# Mutating a nanobody at the helical face of a DUF5071 domain

A tryptophan sits beside a tyrosine on one helix of the target, a DUF5071 domain-containing protein from Spirochaetota. Around this aromatic pair lie aliphatic side chains and several glutamates, which the nanobody meets mainly through its CDR3 loop. All structures and binding effects described here come from computation, and none was measured in a laboratory.

Target sequence: MELSKNEYPFYKPILKDLFEWIQDINWPVARYIVPLLIKSGKDVLPIVKEILDSTDDVWKYWTLTCVISEMPPDILKGLEPDLLRIKNNPTTSEIMEELPQIALELLEKI

Starting nanobody: QVQLVESGGGLVQAGGSLRLSCAVSGRTFSTLVMGWFRQAPGKEREFVAGINRDGSITYVADSAKGRFTISRDNAKNSVYLQMDSLKPEDTALYYCAAISLSGTRYMGVELLYKYWGQGTQVTVSS

Residues are numbered sequentially along each chain, without an antibody numbering scheme. Mutations are always in the nanobody, and each variant is compared with the parent, the best design up to that point.

## The surfaces around target Thr65 and Ile25

Leu101His is predicted to be neutral, so the parent stays. In CDR3, Leu101 rests on target Thr65, and histidine keeps that contact while also reaching target Ile102. Elsewhere, the binder's Arg105 gains a backbone hydrogen bond to target Glu98, and its framework Glu44 loses a salt bridge to target Arg31.

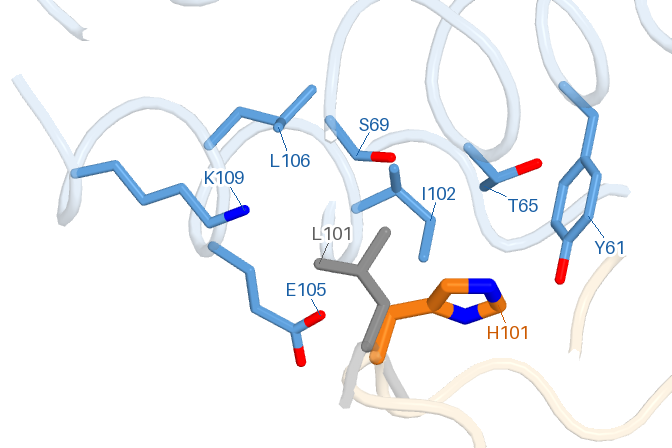
Leu101His near target Thr65 and Ile102, with the old side chain in gray, the new one in orange and target residues in blue. The close-ups each come from a single predicted structure, whose polar contacts are dashed; the description keeps to bonds found in a majority of the models.

With Gly103Pro/Leu111Ile, predicted affinity is essentially unchanged, and the pair is set aside. Proline, like the glycine before it, only grazes target Glu98. Leu111 lies against target Ile25, Ala30 and Arg31, whereas isoleucine touches Ile25 and Val34, apparently exchanging one way of covering this largely nonpolar patch for another.

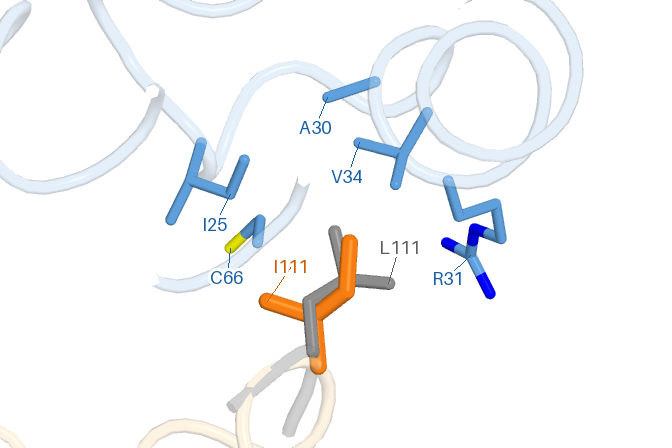
Leu111Ile among target Ile25, Ala30, Arg31, Val34 and Cys66.

Leu101Phe/Leu111Ile makes the modelled interaction stronger and becomes the parent. Where leucine touched only target Thr65, phenylalanine spreads across Thr65, Ser69, Ile102, Glu105 and Leu106. Ile111 again settles on target Ile25 and Val34. A large hydrophobic ring plausibly suits the broad surface between these target helices, although neither mutation is tested alone.

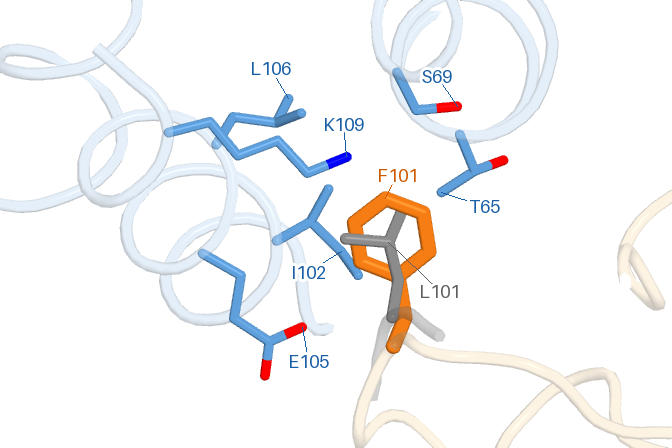
Leu101Phe beside target Thr65, Ser69, Ile102, Glu105 and Leu106.

## The aromatic pair and the flanking glutamates

Ser102Gly/Tyr106Gly is predicted to diminish binding and is discarded. The binder's Ser102 hydrogen-bonds to target Glu105 through both backbone and side chain, while its Tyr106 lies on target Tyr61 and Trp62 and hydrogen-bonds to Glu97. The glycines give up all of this. New backbone hydrogen bonds to target Tyr61 seem too little compensation for the missing serine and aromatic ring.

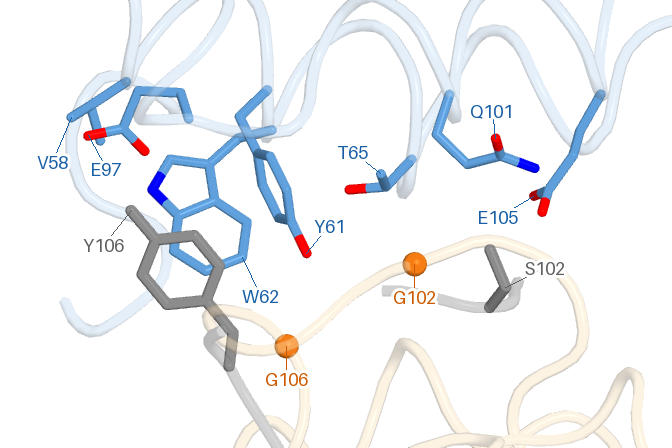
Ser102Gly/Tyr106Gly with target Tyr61, Trp62, Glu97 and Glu105.

The modelled interface improves with Arg105Lys/Val109Thr, and both mutations are carried forward. Lysine preserves the arginine's salt bridge to target Glu97 and trades a hydrogen bond to Glu98 for one to the backbone of Met96. Threonine sits on target Trp62 just as valine did. The binder's Leu112 also picks up target Tyr61, while its Lys114 loses a salt bridge to target Glu70. Lysine may fit this acidic edge better, but its share of the gain cannot be separated from threonine's.

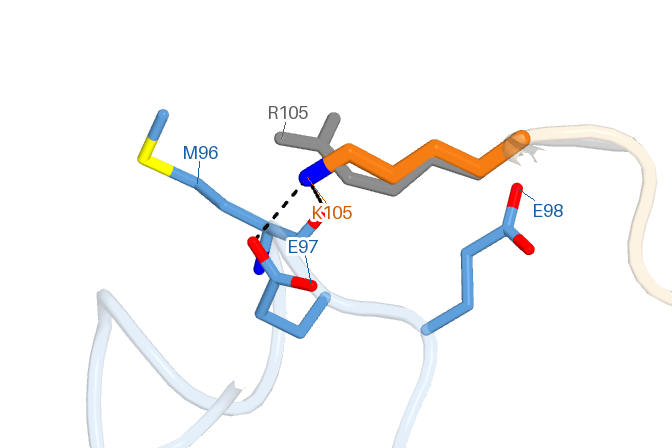
Arg105Lys next to target Met96, Glu97 and Glu98.

Ser102Arg/Lys114Arg is predicted to be strongly deleterious and is dropped. In the parent, Ser102 bonds to target Glu105 and Lys114 lies against target Glu70. The variant cannot be placed reliably on the target, so there are no new contacts to interpret. Arginine might look attractive near glutamates, but its bulk could be hard to accommodate where a small serine sat.

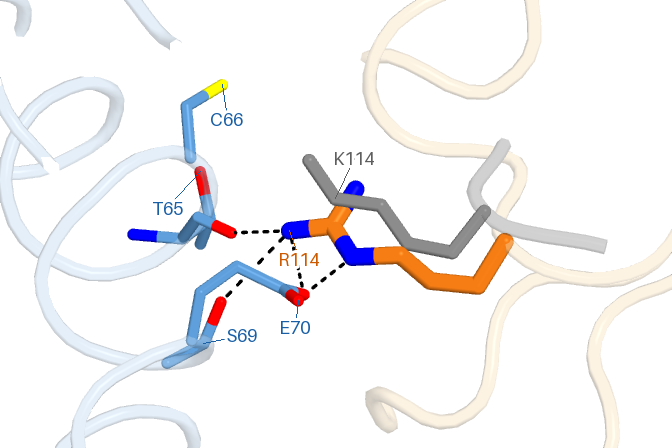
Lys114Arg near target Thr65, Cys66, Ser69 and Glu70.

## The patch at target Val34 and neighbouring Trp62

Predicted affinity is lower for Ile111Lys, which is not kept. In the current parent, Ile111 nestles among target Ile25, Arg31, Val34 and Cys66. Lysine retains Ile25 and Arg31 but lets go of Val34 and Cys66. This single mutation suggests that the patch prefers a hydrophobic side chain, and a positive charge close to target Arg31 may add to the cost.

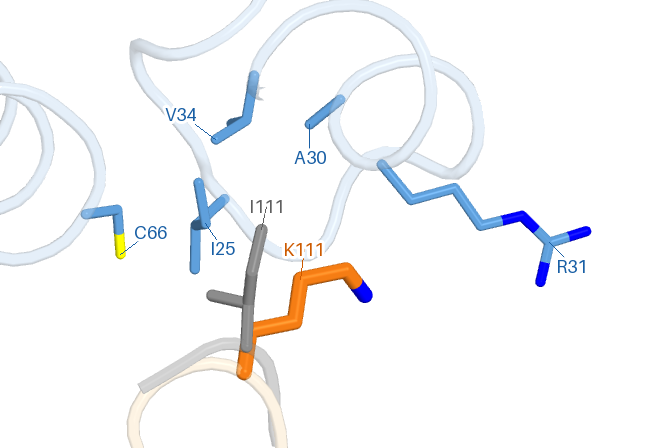
Ile111Lys facing target Ile25, Arg31, Val34 and Cys66.

Tyr106Asn/Thr109Ile makes the modelled interaction much weaker, leaving the parent in place. Asparagine still touches target Trp62 but loses the tyrosine's contact with Tyr61 and its hydrogen bond to Glu97. At binder position 109, isoleucine contacts target Ile25 instead of Trp62. Both changes thin the cover over the aromatic pair, which probably outweighs a restored salt bridge between binder Lys114 and target Glu70.

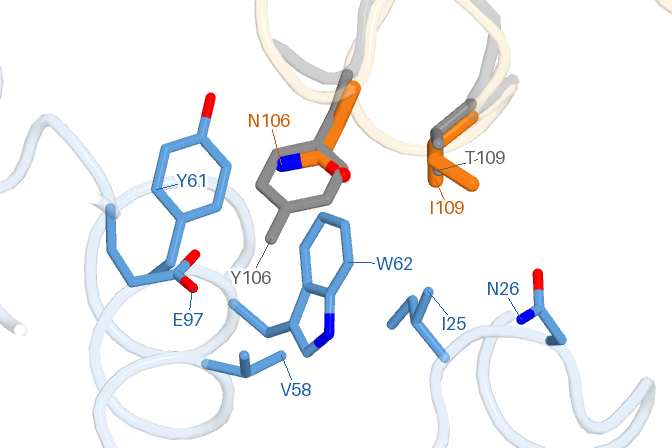
Tyr106Asn/Thr109Ile with target Ile25, Tyr61, Trp62 and Glu97.

## Target Glu105, Tyr61 and Glu98

Arg53Asn has no appreciable effect on predicted affinity, and arginine is retained. This CDR2 residue forms a salt bridge with target Glu105, whereas asparagine makes no lasting contact. Meanwhile, binder Thr104 gains a hydrogen bond to target Glu98 and binder Lys105 settles against target Glu97. The salt bridge appears dispensable here, perhaps because these adjustments offset it or because binder Ser102 already engages the same glutamate.

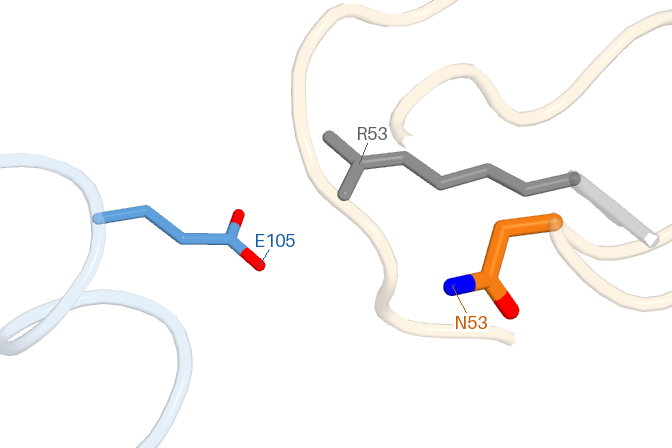
Arg53Asn opposite target Glu105.

The modelled interface deteriorates sharply with Tyr106Phe/Leu112Asp, and the variant is rejected. The binder's Tyr106 and Leu112 both cover target Tyr61 and Trp62 in the parent, but no dependable binding pose emerges once they are replaced. Phenylalanine lacks the hydroxyl that can bond to target Glu97, and aspartate would press a charge against aromatic rings. Either could contribute.

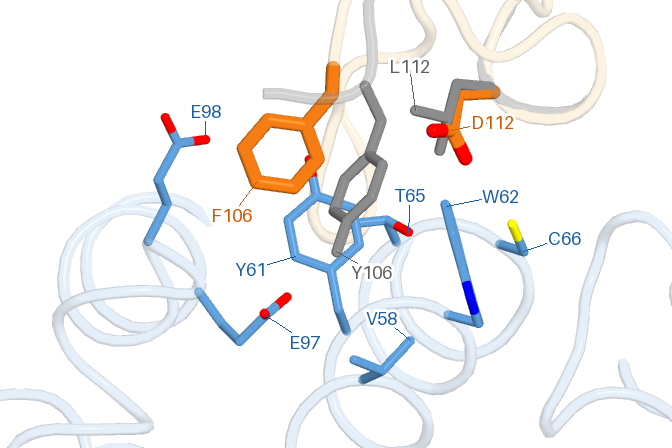
Tyr106Phe/Leu112Asp laid onto the parent's pose, with target Tyr61, Trp62 and Glu97.

Gly103Ser is predicted to boost binding greatly and joins the parent. Glycine only brushes target Glu98, but serine hydrogen-bonds to Tyr61 and Glu98 and fits against Tyr61 and Ile102. The binder's Lys105 also gains contact with target Glu97, and its Lys114 recovers the salt bridge to target Glu70. As the only mutation, serine earns the credit. It probably fills a small gap lined with polar partners, something proline's ring, with no hydroxyl, did not achieve earlier.

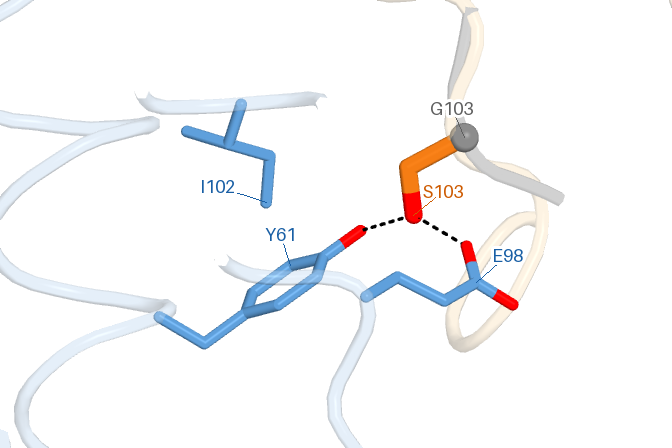
Gly103Ser among target Tyr61, Glu98 and Ile102.

For Arg53Val/Thr104Leu, predicted affinity is lower, and neither mutation is adopted. Valine gives up the salt bridge to target Glu105. Leucine makes a backbone hydrogen bond to target Glu98, which threonine hardly touched in this parent. The contacts do not clearly explain the decline. Since losing Arg53 was tolerated before, a greasy leucine beside a glutamate is a possible cause.

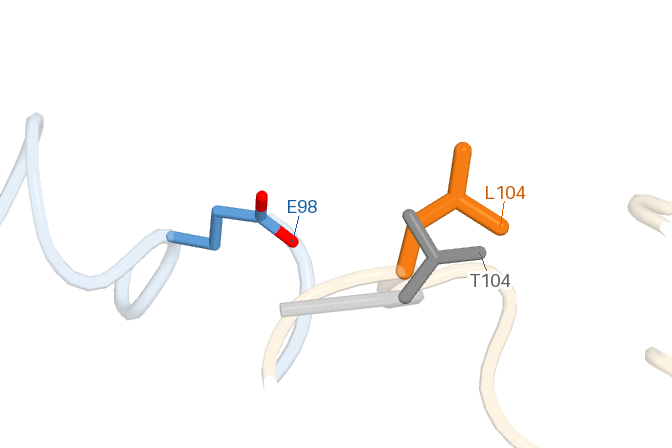
Thr104Leu beside target Glu98.

## The CDR3 stretch along target Ile102 and Glu97

Ser100Gly/Phe101Tyr is predicted to be highly deleterious, so the parent is unchanged. Glycine loses the serine's faint contact with target Glu105. Tyrosine keeps most of the phenylalanine's packing and adds a hydrogen bond to target Lys109, but it leaves Thr65. The hydroxyl may draw the ring out of position, or glycine may loosen the loop. In either case, a new hydrogen bond does not guarantee a better model.

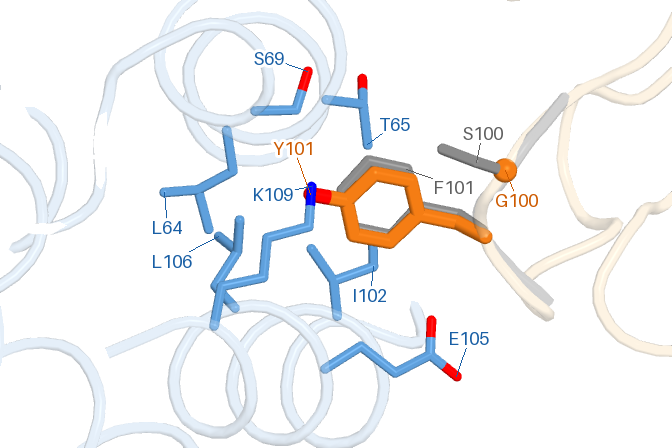
Ser100Gly/Phe101Tyr with target Thr65, Ile102, Glu105, Leu106 and Lys109.

The modelled interaction gets much weaker with Lys105Arg/Tyr106Arg, which is discarded. Both arginines form salt bridges with target Glu97, and Arg106 even lies on target Tyr61 and Trp62 as tyrosine did. However, binder Ser102 loses its side-chain hydrogen bond to target Glu105, and binder Ser103 comes away from target Tyr61. Adjacent long, positive side chains may satisfy the glutamate at the expense of the loop's fit.

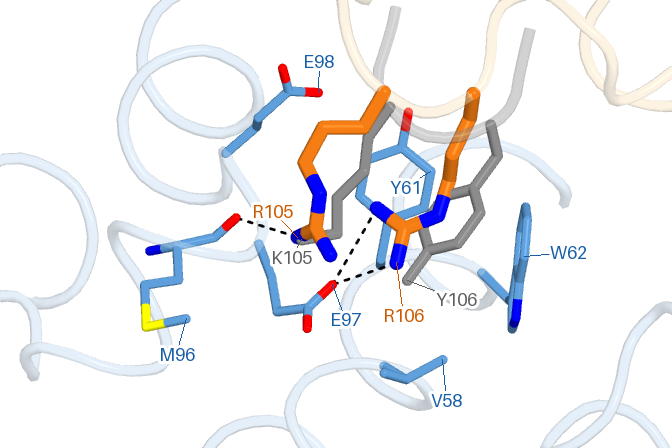
Lys105Arg/Tyr106Arg around target Tyr61, Trp62, Glu97 and Glu98.

Ser102Gln/Ile111Val is predicted to diminish binding severely and is not carried forward. Glutamine merely skims target Ile102 and Glu105, losing the serine's hydrogen bonds, and neighbouring binder Ser103 no longer packs against the target. The shorter valine holds target Ile25 and Cys66 but misses Arg31 and Val34. One side chain seems too long and the other too short, though their effects cannot be separated.

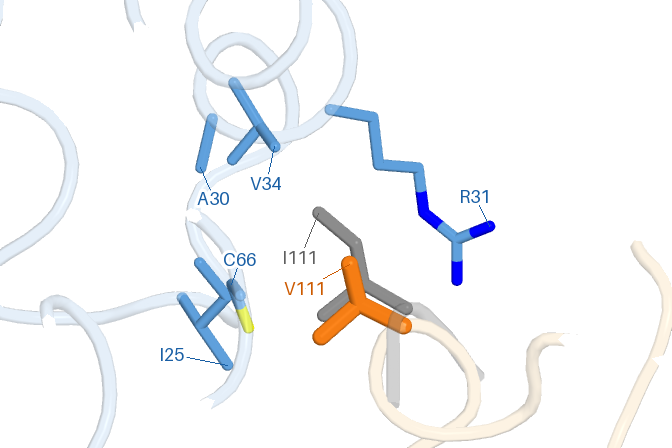
Ile111Val with target Ile25, Arg31, Val34 and Cys66.

Predicted affinity is far lower for Arg53Leu/Phe101Arg, and the parent stands. The mutations remove the salt bridge to target Glu105 and the ring that spans target Thr65, Ile102 and Leu106. The resulting model has no trustworthy pose. Given the earlier tolerance at binder position 53, replacing the hydrophobic ring with a charged chain is the likelier problem.

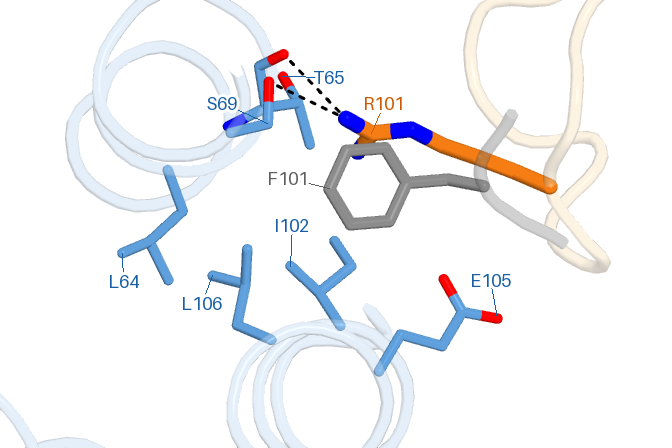
Phe101Arg near target Thr65, Ser69, Ile102, Glu105 and Leu106.

With Ser103Pro/Lys105Arg, the modelled interface deteriorates markedly, and the pair is left behind. Proline cannot reproduce the serine's hydrogen bonds and only grazes target Tyr61 and Glu98. Arginine keeps the salt bridge to target Glu97 but loses the bond to the Met96 backbone, and binder Phe101 slips off target Thr65. Proline was tolerated in a variant where it replaced glycine, so the likely cost here includes losing what serine had added.

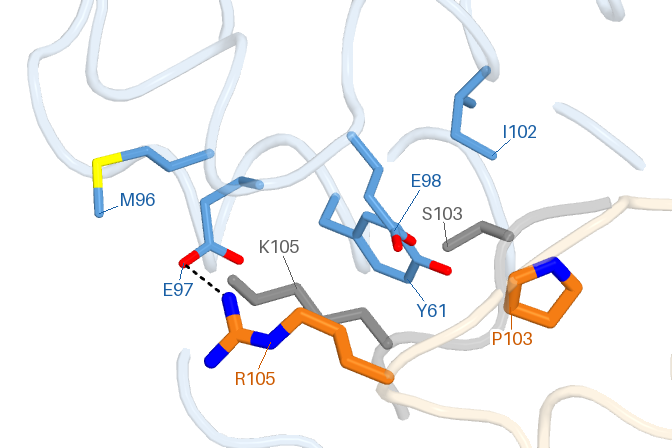
Ser103Pro/Lys105Arg with target Tyr61, Met96, Glu97, Glu98 and Ile102.

## The interface as a whole

The best design carries Leu101Phe/Gly103Ser/Arg105Lys/Val109Thr/Leu111Ile. Its interface is modelled with confidence, and its predicted affinity is far higher than that of the starting nanobody.

Final nanobody: QVQLVESGGGLVQAGGSLRLSCAVSGRTFSTLVMGWFRQAPGKEREFVAGINRDGSITYVADSAKGRFTISRDNAKNSVYLQMDSLKPEDTALYYCAAISFSSTKYMGTEILYKYWGQGTQVTVSS

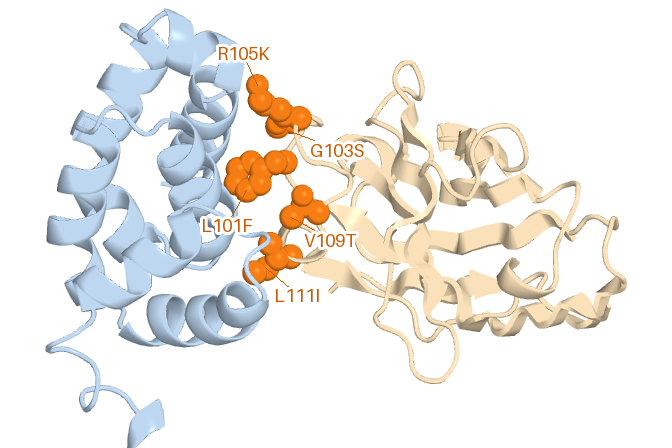
The final complex, with the target in pale blue, the nanobody in pale orange and the side chains that differ from the start as orange spheres.

The predictions favor a CDR3 that combines hydrophobic cover with small, well-placed polar groups. On the hydrophobic side, they favor binder Phe101 across target Thr65, Ile102 and Leu106, and binder Ile111 in the patch formed by target Ile25, Val34 and Cys66. The target's Tyr61 and Trp62 are best covered by binder Tyr106 and Leu112, with Thr109 alongside Trp62.

On the polar side, the clearest preference is for serine at binder position 103, linking target Tyr61 and Glu98. The best models also keep Ser102 against target Glu105 and a lysine at binder position 105 that reaches target Glu97 and the Met96 backbone. The salt bridges from binder Arg53 and Lys114 appear less decisive.

The predictions argue against charges at binder positions 101, 111 and 112, against replacing Tyr106, and against removing or enlarging the side chains of Ser102 and Ser103, although much of this evidence comes from paired mutations. Despite the target's many glutamates, every variant that introduces an arginine fares worse in the models, so fit appears to matter more than added positive charge.